The target was a DUF3263 domain-containing protein from an unclassified Rhodococcus.

Target sequence: MNDQEQRMIEYASQWMSYGGGDDEILAEFGLTPEQFYRRLLHLVSTPRVGGPNAKARGQLGRFSSKKVAAYATLRTAPIRR

Starting antibody Fv, with heavy (H:) and light (L:) chains each numbered sequentially: VH: EVQLVQSGPELKKPGASVKVSCKASGYTFTKGAINWVRQAPGQGLEWMGWIDTKTGKPTYADDFKGRFVFSLDTSVSTAYLQISSLKAEDTAVYYCERIYVRYNWGQGTLVTVSS VL: DIQVTQSPSSLSASVGDRVTITCITSTDEENEVNWYQQKPGKVPKLLISGNSILEPGVPSRFSGSGSGTDFTLTISSLQPEDVATYYCLQTYFFSSTFGQGTKVEIK

Here is the predicted structure of the unmutated complex.
Amino acid sequence: MNDQEQRMIEYASQWMSYGGGDDEILAEFGLTPEQFYRRLLHLVSTPRVGGPNAKARGQLGRFSSKKVAAYATLRTAPIRR
Amino acid sequence: EVQLVQSGPELKKPGASVKVSCKASGYTFTKGAINWVRQAPGQGLEWMGWIDTKTGKPTYADDFKGRFVFSLDTSVSTAYLQISSLKAEDTAVYYCERIYVRYNWGQGTLVTVSS
Amino acid sequence: DIQVTQSPSSLSASVGDRVTITCITSTDEENEVNWYQQKPGKVPKLLISGNSILEPGVPSRFSGSGSGTDFTLTISSLQPEDVATYYCLQTYFFSSTFGQGTKVEIK
């Protein structure tokens, strides 16, 4: 894994129990939260040298998948009124 | 409804400065970023960079480091592009684009630089 | 350092034809491609984000695919209202780059 990929995993691991650090993702990575979580989900989908263990990958994967779904819902939701 | 309304067209002489505004409405301005995109007449789109609307931190593409300055006034939900020392090749339409959950474009601002 | 090569630069096709536009990036590291449509005299419009995600209100004849360095926008059945220039935008941490554009015309 490269340095940016490692930073993403560390950031998500740090903030996952607080619901994520979504408001800071753009400033920290130059990605929208949806982009960040799509890339994070891809990163943790397979074992990688120097990467998180199977339990951590499972936790990060489920968290990232929920985030991607939540942002996709917000992106496609009609204006309700 | 999300809207980005840009300031009107500008006619400038070489060496002058211009400030294009992009007023946002219909969403929380301090979430996301504003892209700036240039299109010279008959040419393609060029990404100039962006500004994080929460922090006010700009990022510039390499070709736009220098005479181009992004700024904000969050009290009126407005992003600005300032171009100094205008050159003829700065003649273009300048677009702002919101990026976050959804993507929205301003209508563009034509800046014409001629003697 | 990221360079984006879009091809073809222009094409002419008949109504109902399948149209394919390709975007090739200089690196495959953690990049995504968005696709934009710009009709003559109009502002650009986002069609596809995240390589393949169709934006709300975009007709289903548009699709995006690809990974690594090769990305494709496909129009399954070209319509008269699809006359436009199409741009890919490659994104990487803090930076983005537009392709040169593909002008699509009806012959």
């Amino acid at each position: 894994m490269n340095d940016q990929e490692q930073r993403m995993i560390e950031y998500a691991s740090q903030w996952m129990s607080y619901g994520g650090g979504d408001d800071e993702i753009l400033a920290e990575f130059g990605l929208t939260p949806e982009q960040f979580y799509r890339r994070l989900l891809h990163l943790v989908s397979t074992p990688r040298v120097g990467g998180p263990n199977a339990k951590a990958r499972g936790q990060l994967g489920r968290f990232s998948s929920k985030k991607v779904a939540a942002y996709a819902t917000l992106r496609t939701a009609p204006i309700r009124r | 409804e999300v809207q980005l309304v840009q300031s009107g067209p500008e006619l400038k002489k070489p060496g002058a400065s211009v400030k294009v505004s992009c007023k946002a409405s219909g969403y929380t301005f301090t979430k996301g970023a504003i892209n700036w995109v240039r299109q010279a007449p008959g040419q393609g789109l060029e990404w100039m960079g962006w500004i994080d609307t929460k922090t006010g931190k700009p990022t510039y593409a390499d070709d736009f480091k220098g005479r181009f300055v992004f700024s904000l006034d969050t009290s009126v939900s407005t992003a600005y592009l300032q171009i100094s020392s205008l050159k003829a090749e700065d003649t273009a339409v300048y677009y702002c684009e919101r990026i976050y959950v959804r993507y929205n474009w301003g209508q563009g601002t034509l800046v014409t630089v001629s003697s | 350092d990221i360079q984006v090569t879009q091809s073809p630069s222009s094409l002419s096709a008949s109504v109902g034809d399948r149209v394919t536009i390709t975007c090739i990036t200089s690196t495959d590291e953690e990049n995504e491609v968005n696709w934009y449509q710009q009709k003559p005299g109009k502002v650009p419009k986002l069609l596809i984000s995240g390589n393949s995600i169709l934006e709300p209100g975009v007709p289903s004849r548009f699709s995006g695919s690809g990974s690594g360095t090769d990305f494709t926008l496909t129009i399954s059945s070209l319509q008269p209202e699809d006359v436009a220039t199409y741009y890919c935008l490659q994104t990487y941490f803090f930076s983005s780059t537009f392709g040169q554009g593909t002008k699509v015309e009806i012959k």

Every structure described here, and every gain, loss or neutral effect, was computed rather than measured.

## Variant 1: CDR-L2

The starting design was the first reference. Three substitutions were made together: L:Gly50 to Asp, L:Ile53 to Leu and L:Leu54 to Phe. L:Ile53 had packed against Arg38 of the target (whose residues carry no prefix), while L:Gly50 had only grazed Arg38 and L:Leu54 Arg75.

The modelled interface deteriorated, and the variant was set aside. L:Asp50 hydrogen-bonded to Gln35, L:Leu53 lay against both arginines, and the backbone of L:Phe54 bonded to Arg75. However, the salt bridge from L:Glu32 moved from Arg38 to Arg39. That rearrangement may have outweighed the gains, though no single substitution could be blamed.

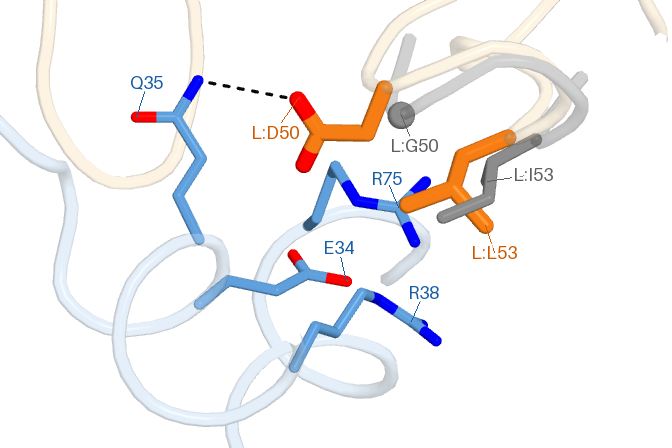
L:Ile53 to Leu and L:Gly50 to Asp near Glu34, Gln35, Arg38 and Arg75, with old side chains in gray, new ones in orange and target residues in blue. Here and below, any dashes link polar atoms that lie close in one sampled model; the text goes by what most predictions agree on, which may be fewer bonds.

## Variant 2: H:Thr55

In CDR-H2, H:Thr55, which had scarcely reached Ala27, was changed to Tyr.

Predicted binding was improved, and this variant became the reference. The tyrosine packed against Glu24 and Ala27 and hydrogen-bonded to Glu24, while H:Ala33 gained contact with Leu26. The longer side chain probably suited this helix because its ring could cover the surface while its hydroxyl met the carboxylate.

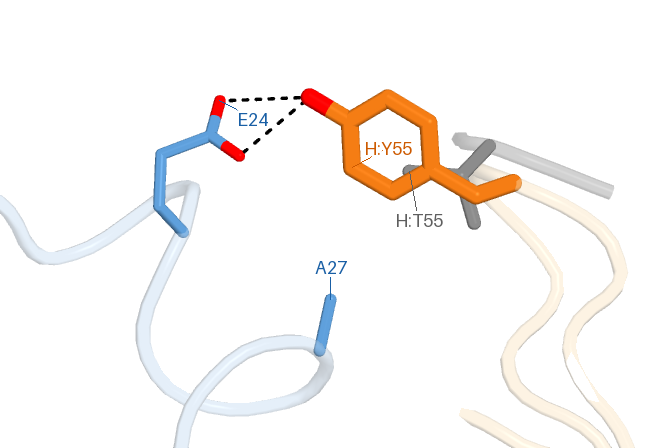
H:Thr55 to Tyr beside Glu24 and Ala27.

## Variant 3: L:Glu30

L:Glu30 in CDR-L1 was shortened to Asp. The glutamate had hydrogen-bonded to His42 and, through its backbone, to Arg39, and lay near the like-charged Glu5.

Predicted binding was essentially unchanged, so the reference stood. Aspartate kept the backbone bond and packed against Glu5, leaving the two negative charges close. The His42 bond disappeared, as did one between L:Tyr92 and Asn2, suggesting that neither was essential.

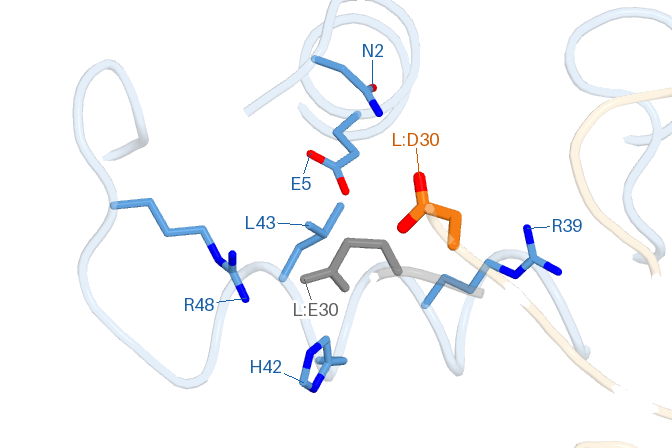
L:Glu30 to Asp near Glu5, Arg39 and His42.

## Variant 4: L:Phe93

L:Phe93 in CDR-L3 had rested on a largely hydrophobic patch formed by Gln4, Met8, Phe29 and Leu31. It was changed to Tyr.

The modelled interface neither improved nor deteriorated, and the reference was retained. Tyrosine covered the same residues, although L:Tyr92 again lost its bond to Asn2. The ring appeared to do the work, with the hydroxyl adding little.

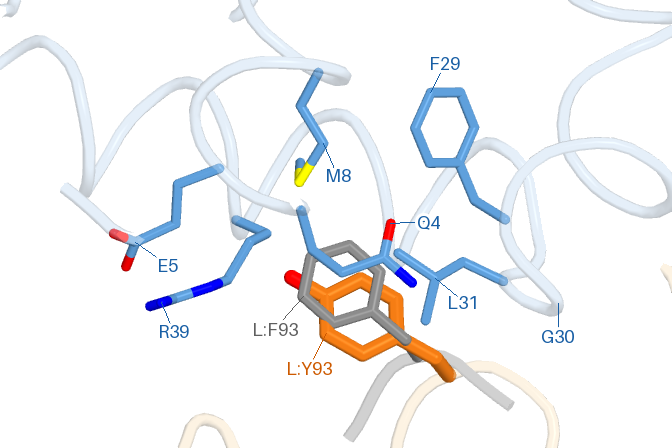
L:Phe93 to Tyr among Gln4, Met8, Phe29 and Leu31.

## Variant 5: L:Phe93

The same phenylalanine, lying across Gln4, Met8, Phe29 and Leu31, was next changed to Leu.

This substitution was expected to reduce affinity and was dropped. Of that patch, leucine retained only Gln4. L:Phe94 also lost Ala27, while L:Pro56 gained Arg75. Since tyrosine had been tolerated, the site seemed to need the reach and flat face of an aromatic ring, beyond hydrophobicity alone.

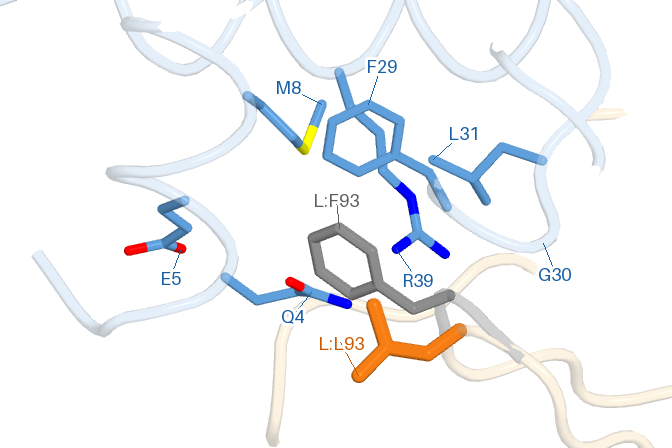
L:Phe93 to Leu, shown with Gln4, Met8, Phe29 and Leu31.

## Variant 6: L:Ser96

L:Ser96, a CDR-L3 residue with no consistent target contact, was changed to Arg.

The modelled interface improved, making this the new reference. Arginine hydrogen-bonded to the backbone of Gly30, in a target loop. Elsewhere, L:Thr91 bonded to Gln35, H:Asp52 packed against Ala27 and H:Lys54 against Glu24. The long hydrogen-bond donor probably spanned a gap that serine could not, and may have helped seat both chains.

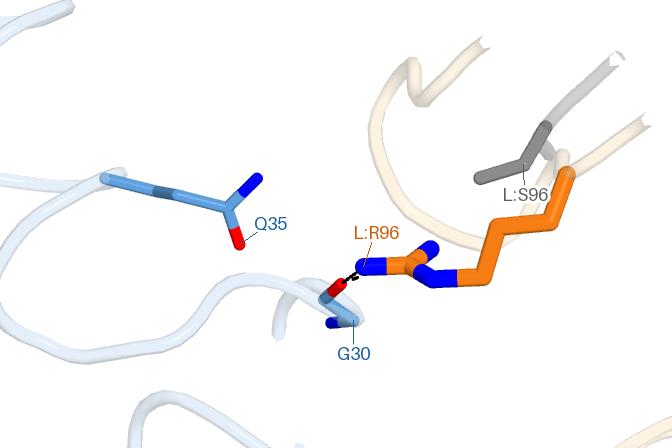
L:Ser96 to Arg near Gly30 and Gln35.

## Variant 7: H:Lys57

H:Lys57 in CDR-H2 had likewise made no lasting contact. It was changed to Tyr.

No clear change in affinity was predicted, and the reference stayed. The ring only brushed Ala27, so the position was probably too peripheral for an aromatic residue to help.

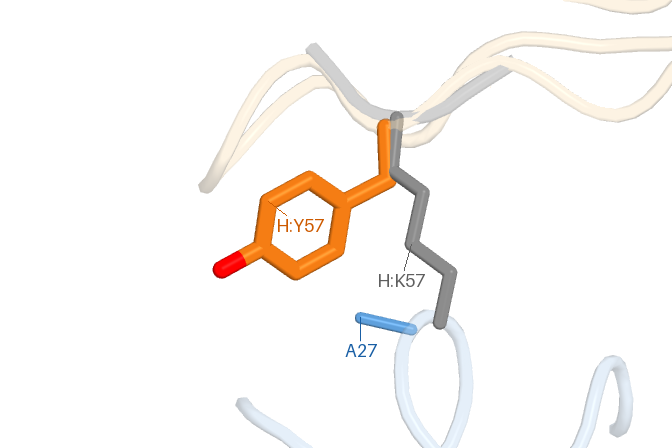
H:Lys57 to Tyr near Ala27.

## Variant 8: H:Lys54

H:Lys54 in CDR-H2, which had packed against Glu24 and formed a salt bridge with it, was changed to Arg.

Predicted binding remained about the same, and lysine was kept. Arginine preserved both interactions and added packing against Asp23, while L:Glu30 lost its bond to His42. The two basic residues seemed interchangeable here.

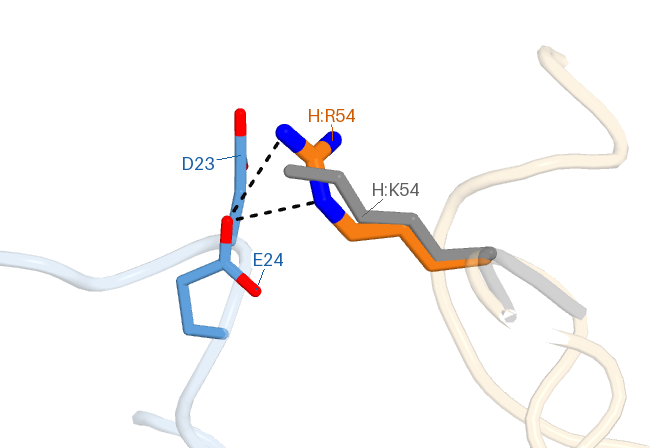
H:Lys54 to Arg beside Asp23 and Glu24.

## Variant 9: CDR-L2 and CDR-L3

This variant combined L:Ile53 to Val, L:Thr91 to Asp and L:Phe94 to Tyr. The isoleucine had packed against Arg38, the threonine had bonded to Gln35, and the phenylalanine had covered Glu28, Phe29 and Gly30.

The modelled interface deteriorated sharply, and none of the substitutions was kept. L:Val53 made only glancing contact with Arg38 and Arg75, while L:Asp91 still bonded to Gln35. L:Tyr94 exchanged its packing on Glu28 for hydrogen bonds to the backbone of Ala27, Glu28 and Phe29, and H:Asp52 lost Ala27. Poorer packing or the cost of burying a new carboxylate may have contributed, but the effects could not be separated.

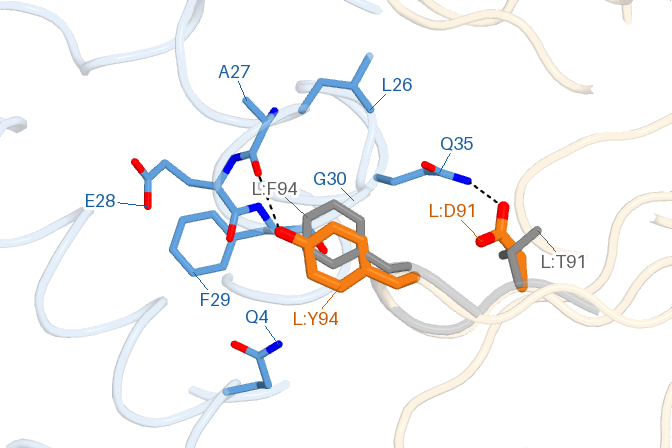
L:Phe94 to Tyr and L:Thr91 to Asp, shown with Ala27, Glu28, Phe29, Gly30 and Gln35.

## Variant 10: H:Lys54

H:Lys54, the salt-bridge partner of Glu24, was changed to Ala.

Predicted binding was little affected, and the reference was unchanged. Alanine lost both the bridge and the packing, and merely grazed Asp23. The ion pair evidently contributed little, perhaps because pairing exposed charges barely repays the cost of removing their water.

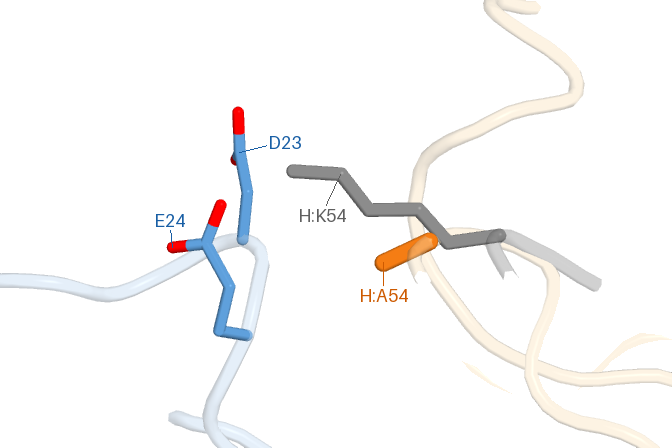
H:Lys54 to Ala, shown with Asp23 and Glu24.

## Variant 11: CDR-H2, CDR-H3 and CDR-L1

H:Lys54 to Arg was combined with H:Ile99 to Thr and L:Asn31 to Gln. The lysine had paired with Glu24, the isoleucine had lightly touched Leu26 and Thr32, and the asparagine had lacked a regular partner.

Together they were expected to enhance affinity, and all three entered the reference. H:Arg54 kept the salt bridge and reached Asp23, H:Thr99 remained marginal, and L:Gln31 just met Arg39. L:Glu29 gained a hydrogen bond to Asn2 and replaced L:Glu30 as the acid close to Glu5. Because the arginine alone had been neutral, the gain probably required at least one of the other substitutions, although their direct contacts did not explain it.

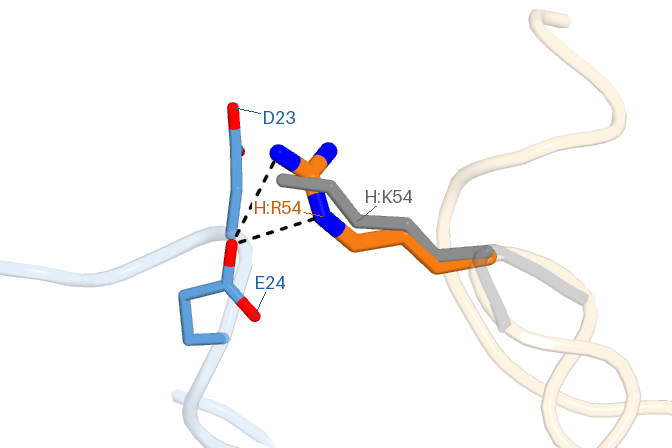
H:Lys54 to Arg, one of this variant's substitutions, beside Asp23 and Glu24.

## Variant 12: CDR-H2 and CDR-L1

The substitutions were H:Arg54 to His, H:Tyr55 to Ile and L:Glu32 to Gln. Both heavy-chain residues had engaged Glu24, with the arginine also touching Asp23 and the tyrosine Ala27. L:Glu32 had bonded to Gln35 and formed a salt bridge with Arg38.

Predicted binding was greatly reduced, and the variant was discarded. H:His54 hydrogen-bonded to Glu24, but H:Ile55 touched only Ala27, L:Gln32 had no stable partner, and L:Thr91 lost Gln35. Given the earlier tolerance of alanine at H:54, the loss of the tyrosine or glutamate was the likelier cause, though neither was isolated.

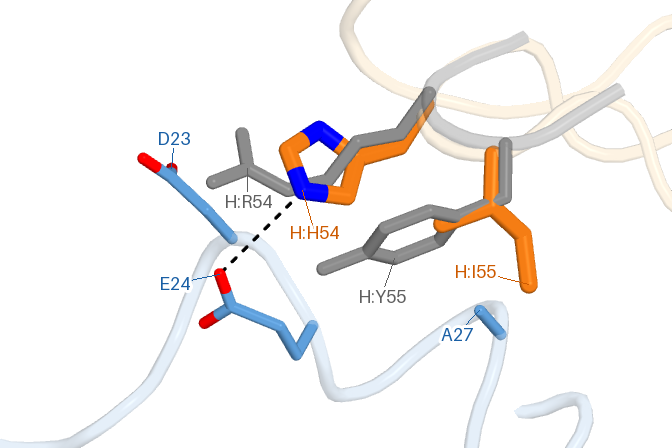
H:Arg54 to His and H:Tyr55 to Ile near Asp23, Glu24 and Ala27.

## Variant 13: L:Tyr92

L:Tyr92 in CDR-L3 had packed against Arg39 and hydrogen-bonded to Asn2. It was changed to Ser.

The modelled interface deteriorated, so tyrosine stayed. Serine lost Asn2 and hardly touched Arg39, and L:Glu30 lost its bond to His42. Since both hydrogen bonds had vanished without penalty in variant 3, the missing ring against Arg39 probably mattered more.

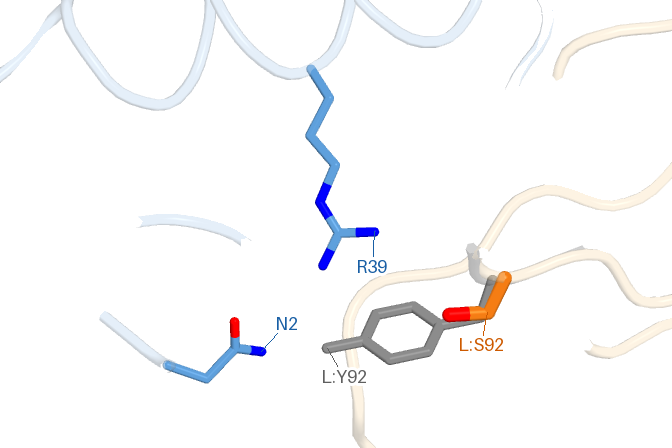
L:Tyr92 to Ser, shown with Asn2 and Arg39.

## Variant 14: L:Tyr92

The same tyrosine, spanning Asn2 and Arg39, was changed to Lys.

This too was expected to reduce affinity and was not adopted. Lysine only skimmed Arg39, and hydrogen bonds from L:Glu29 to Asn2 and from the L:Glu30 backbone to Arg39 were lost. Length apparently could not replace the ring, and a positive charge beside arginine may have added a penalty.

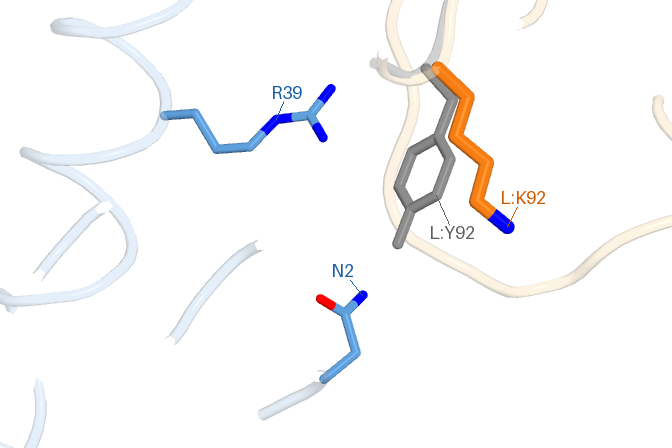
L:Tyr92 to Lys, shown with Asn2 and Arg39.

## Variant 15: H:Arg102

H:Arg102 in CDR-H3 was changed to Gln. It had hydrogen-bonded to the backbone of Leu74, Arg75 and Ala77 at the end of a helix, and packed against Arg75 and Ile79.

Predicted binding was practically unchanged, and arginine remained in the reference. Glutamine kept only the backbone bond and packing at Arg75, and H:Asp52 lost Ala27. The wider network thus seemed less important than its appearance suggested.

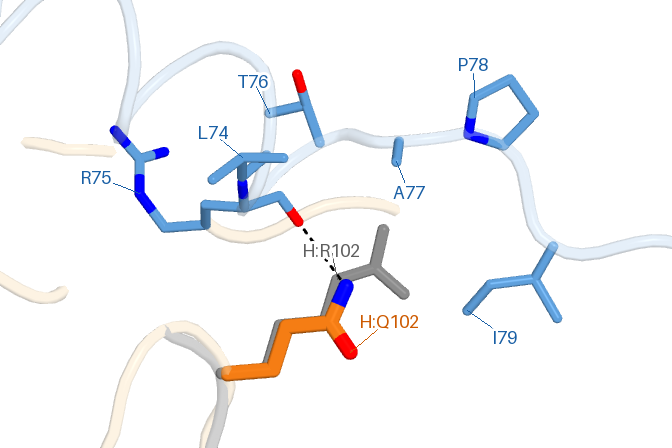
H:Arg102 to Gln near Leu74, Arg75, Ala77 and Ile79.

## Variant 16: H:Tyr100

H:Tyr100, which had packed against Pro33 from CDR-H3, was changed to Arg.

Predicted binding was reduced, leaving the reference in place. Arginine still touched Pro33 and added a salt bridge to Asp23, but H:Tyr55 lost its bond to Glu24. Aromatic rings pack well on proline, and an ion pair with an aspartate already served by H:Lys31 was probably a poor exchange.

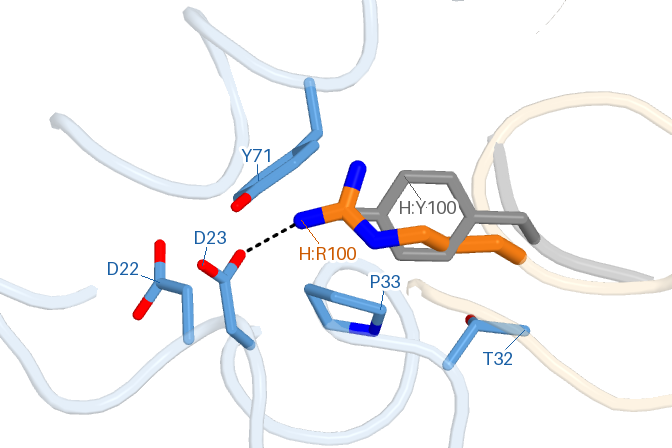
H:Tyr100 to Arg near Asp23 and Pro33.

## Variant 17: L:Glu30

L:Glu30, bonded to His42 and through its backbone to Arg39, was changed to Leu.

The modelled interface deteriorated, and the substitution was rejected. Leucine packed against Arg39, His42 and Leu43 but made neither hydrogen bond. H:Tyr103 gained a bond to Gln35 and L:Glu55 a salt bridge to Arg75, while heavy-chain packing on Asp23, Leu26 and Ala27 loosened. These distant changes suggested that the whole antibody had shifted slightly.

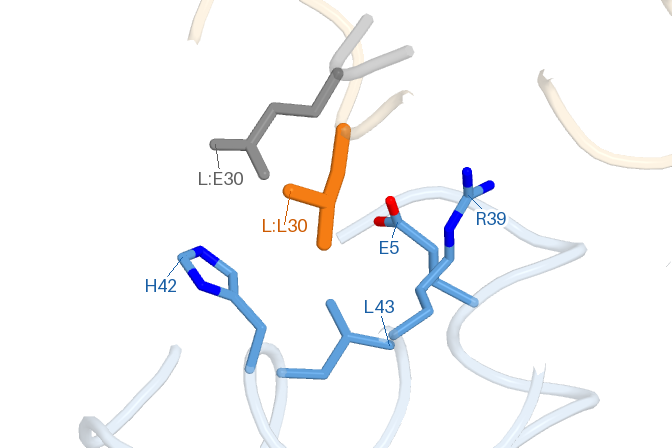
L:Glu30 to Leu beside Arg39, His42 and Leu43.

## Variant 18: L:Glu30

The same glutamate, with its bonds to Arg39 and His42, was changed to Trp.

Predicted binding was again reduced, and glutamate was retained. The indole packed against both residues without hydrogen-bonding to either. The tolerated aspartate had kept both the negative charge and the backbone bond to Arg39, whereas leucine and tryptophan kept neither, so one or both features probably mattered.

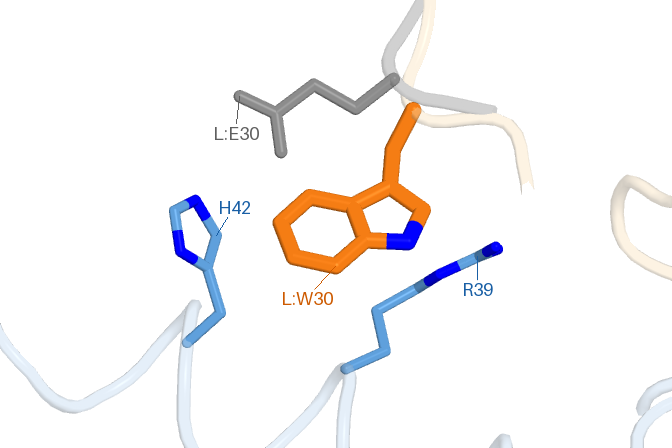
L:Glu30 to Trp beside Arg39 and His42.

## The resulting design

Variant 11 was the best overall, with a confidently modelled interface and predicted binding far better than that of the starting design. It carried H:Lys54 to Arg, H:Thr55 to Tyr, H:Ile99 to Thr, L:Asn31 to Gln and L:Ser96 to Arg.

Final sequence: VH: EVQLVQSGPELKKPGASVKVSCKASGYTFTKGAINWVRQAPGQGLEWMGWIDTRYGKPTYADDFKGRFVFSLDTSVSTAYLQISSLKAEDTAVYYCERTYVRYNWGQGTLVTVSS VL: DIQVTQSPSSLSASVGDRVTITCITSTDEEQEVNWYQQKPGKVPKLLISGNSILEPGVPSRFSGSGSGTDFTLTISSLQPEDVATYYCLQTYFFSRTFGQGTKVEIK

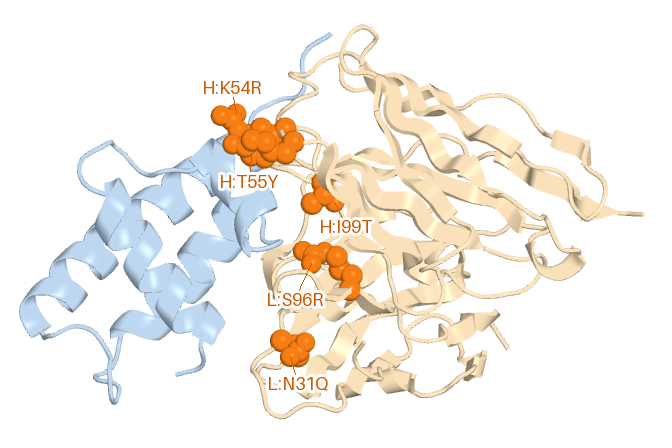
The whole final complex, with the target in pale blue, the antibody in pale orange and side chains that differ from the start as orange spheres.

The predictions favored aromatic residues at the main packing sites: Phe or Tyr at L:93 over Met8, Phe29 and Leu31, and Tyr at L:92 against Arg39, at H:100 against Pro33 and at H:55 along Glu24 and Ala27. They also favored a long donor, Arg, at L:96 to reach the Gly30 backbone, and an acidic residue at L:30 near Arg39 and His42. L:Glu32 and L:Ile53 at Arg38, and L:Thr91 and L:Phe94 in CDR-L3, appeared worth keeping, though they were changed only in combinations. H:54, H:57 and H:102 tolerated the single substitutions tried.

The changes to avoid, by these predictions, were replacing the contacting rings with smaller or charged side chains and placing a hydrophobic residue at L:30. An added hydrogen bond or salt bridge did not by itself signal a gain, particularly when existing packing was given up for it.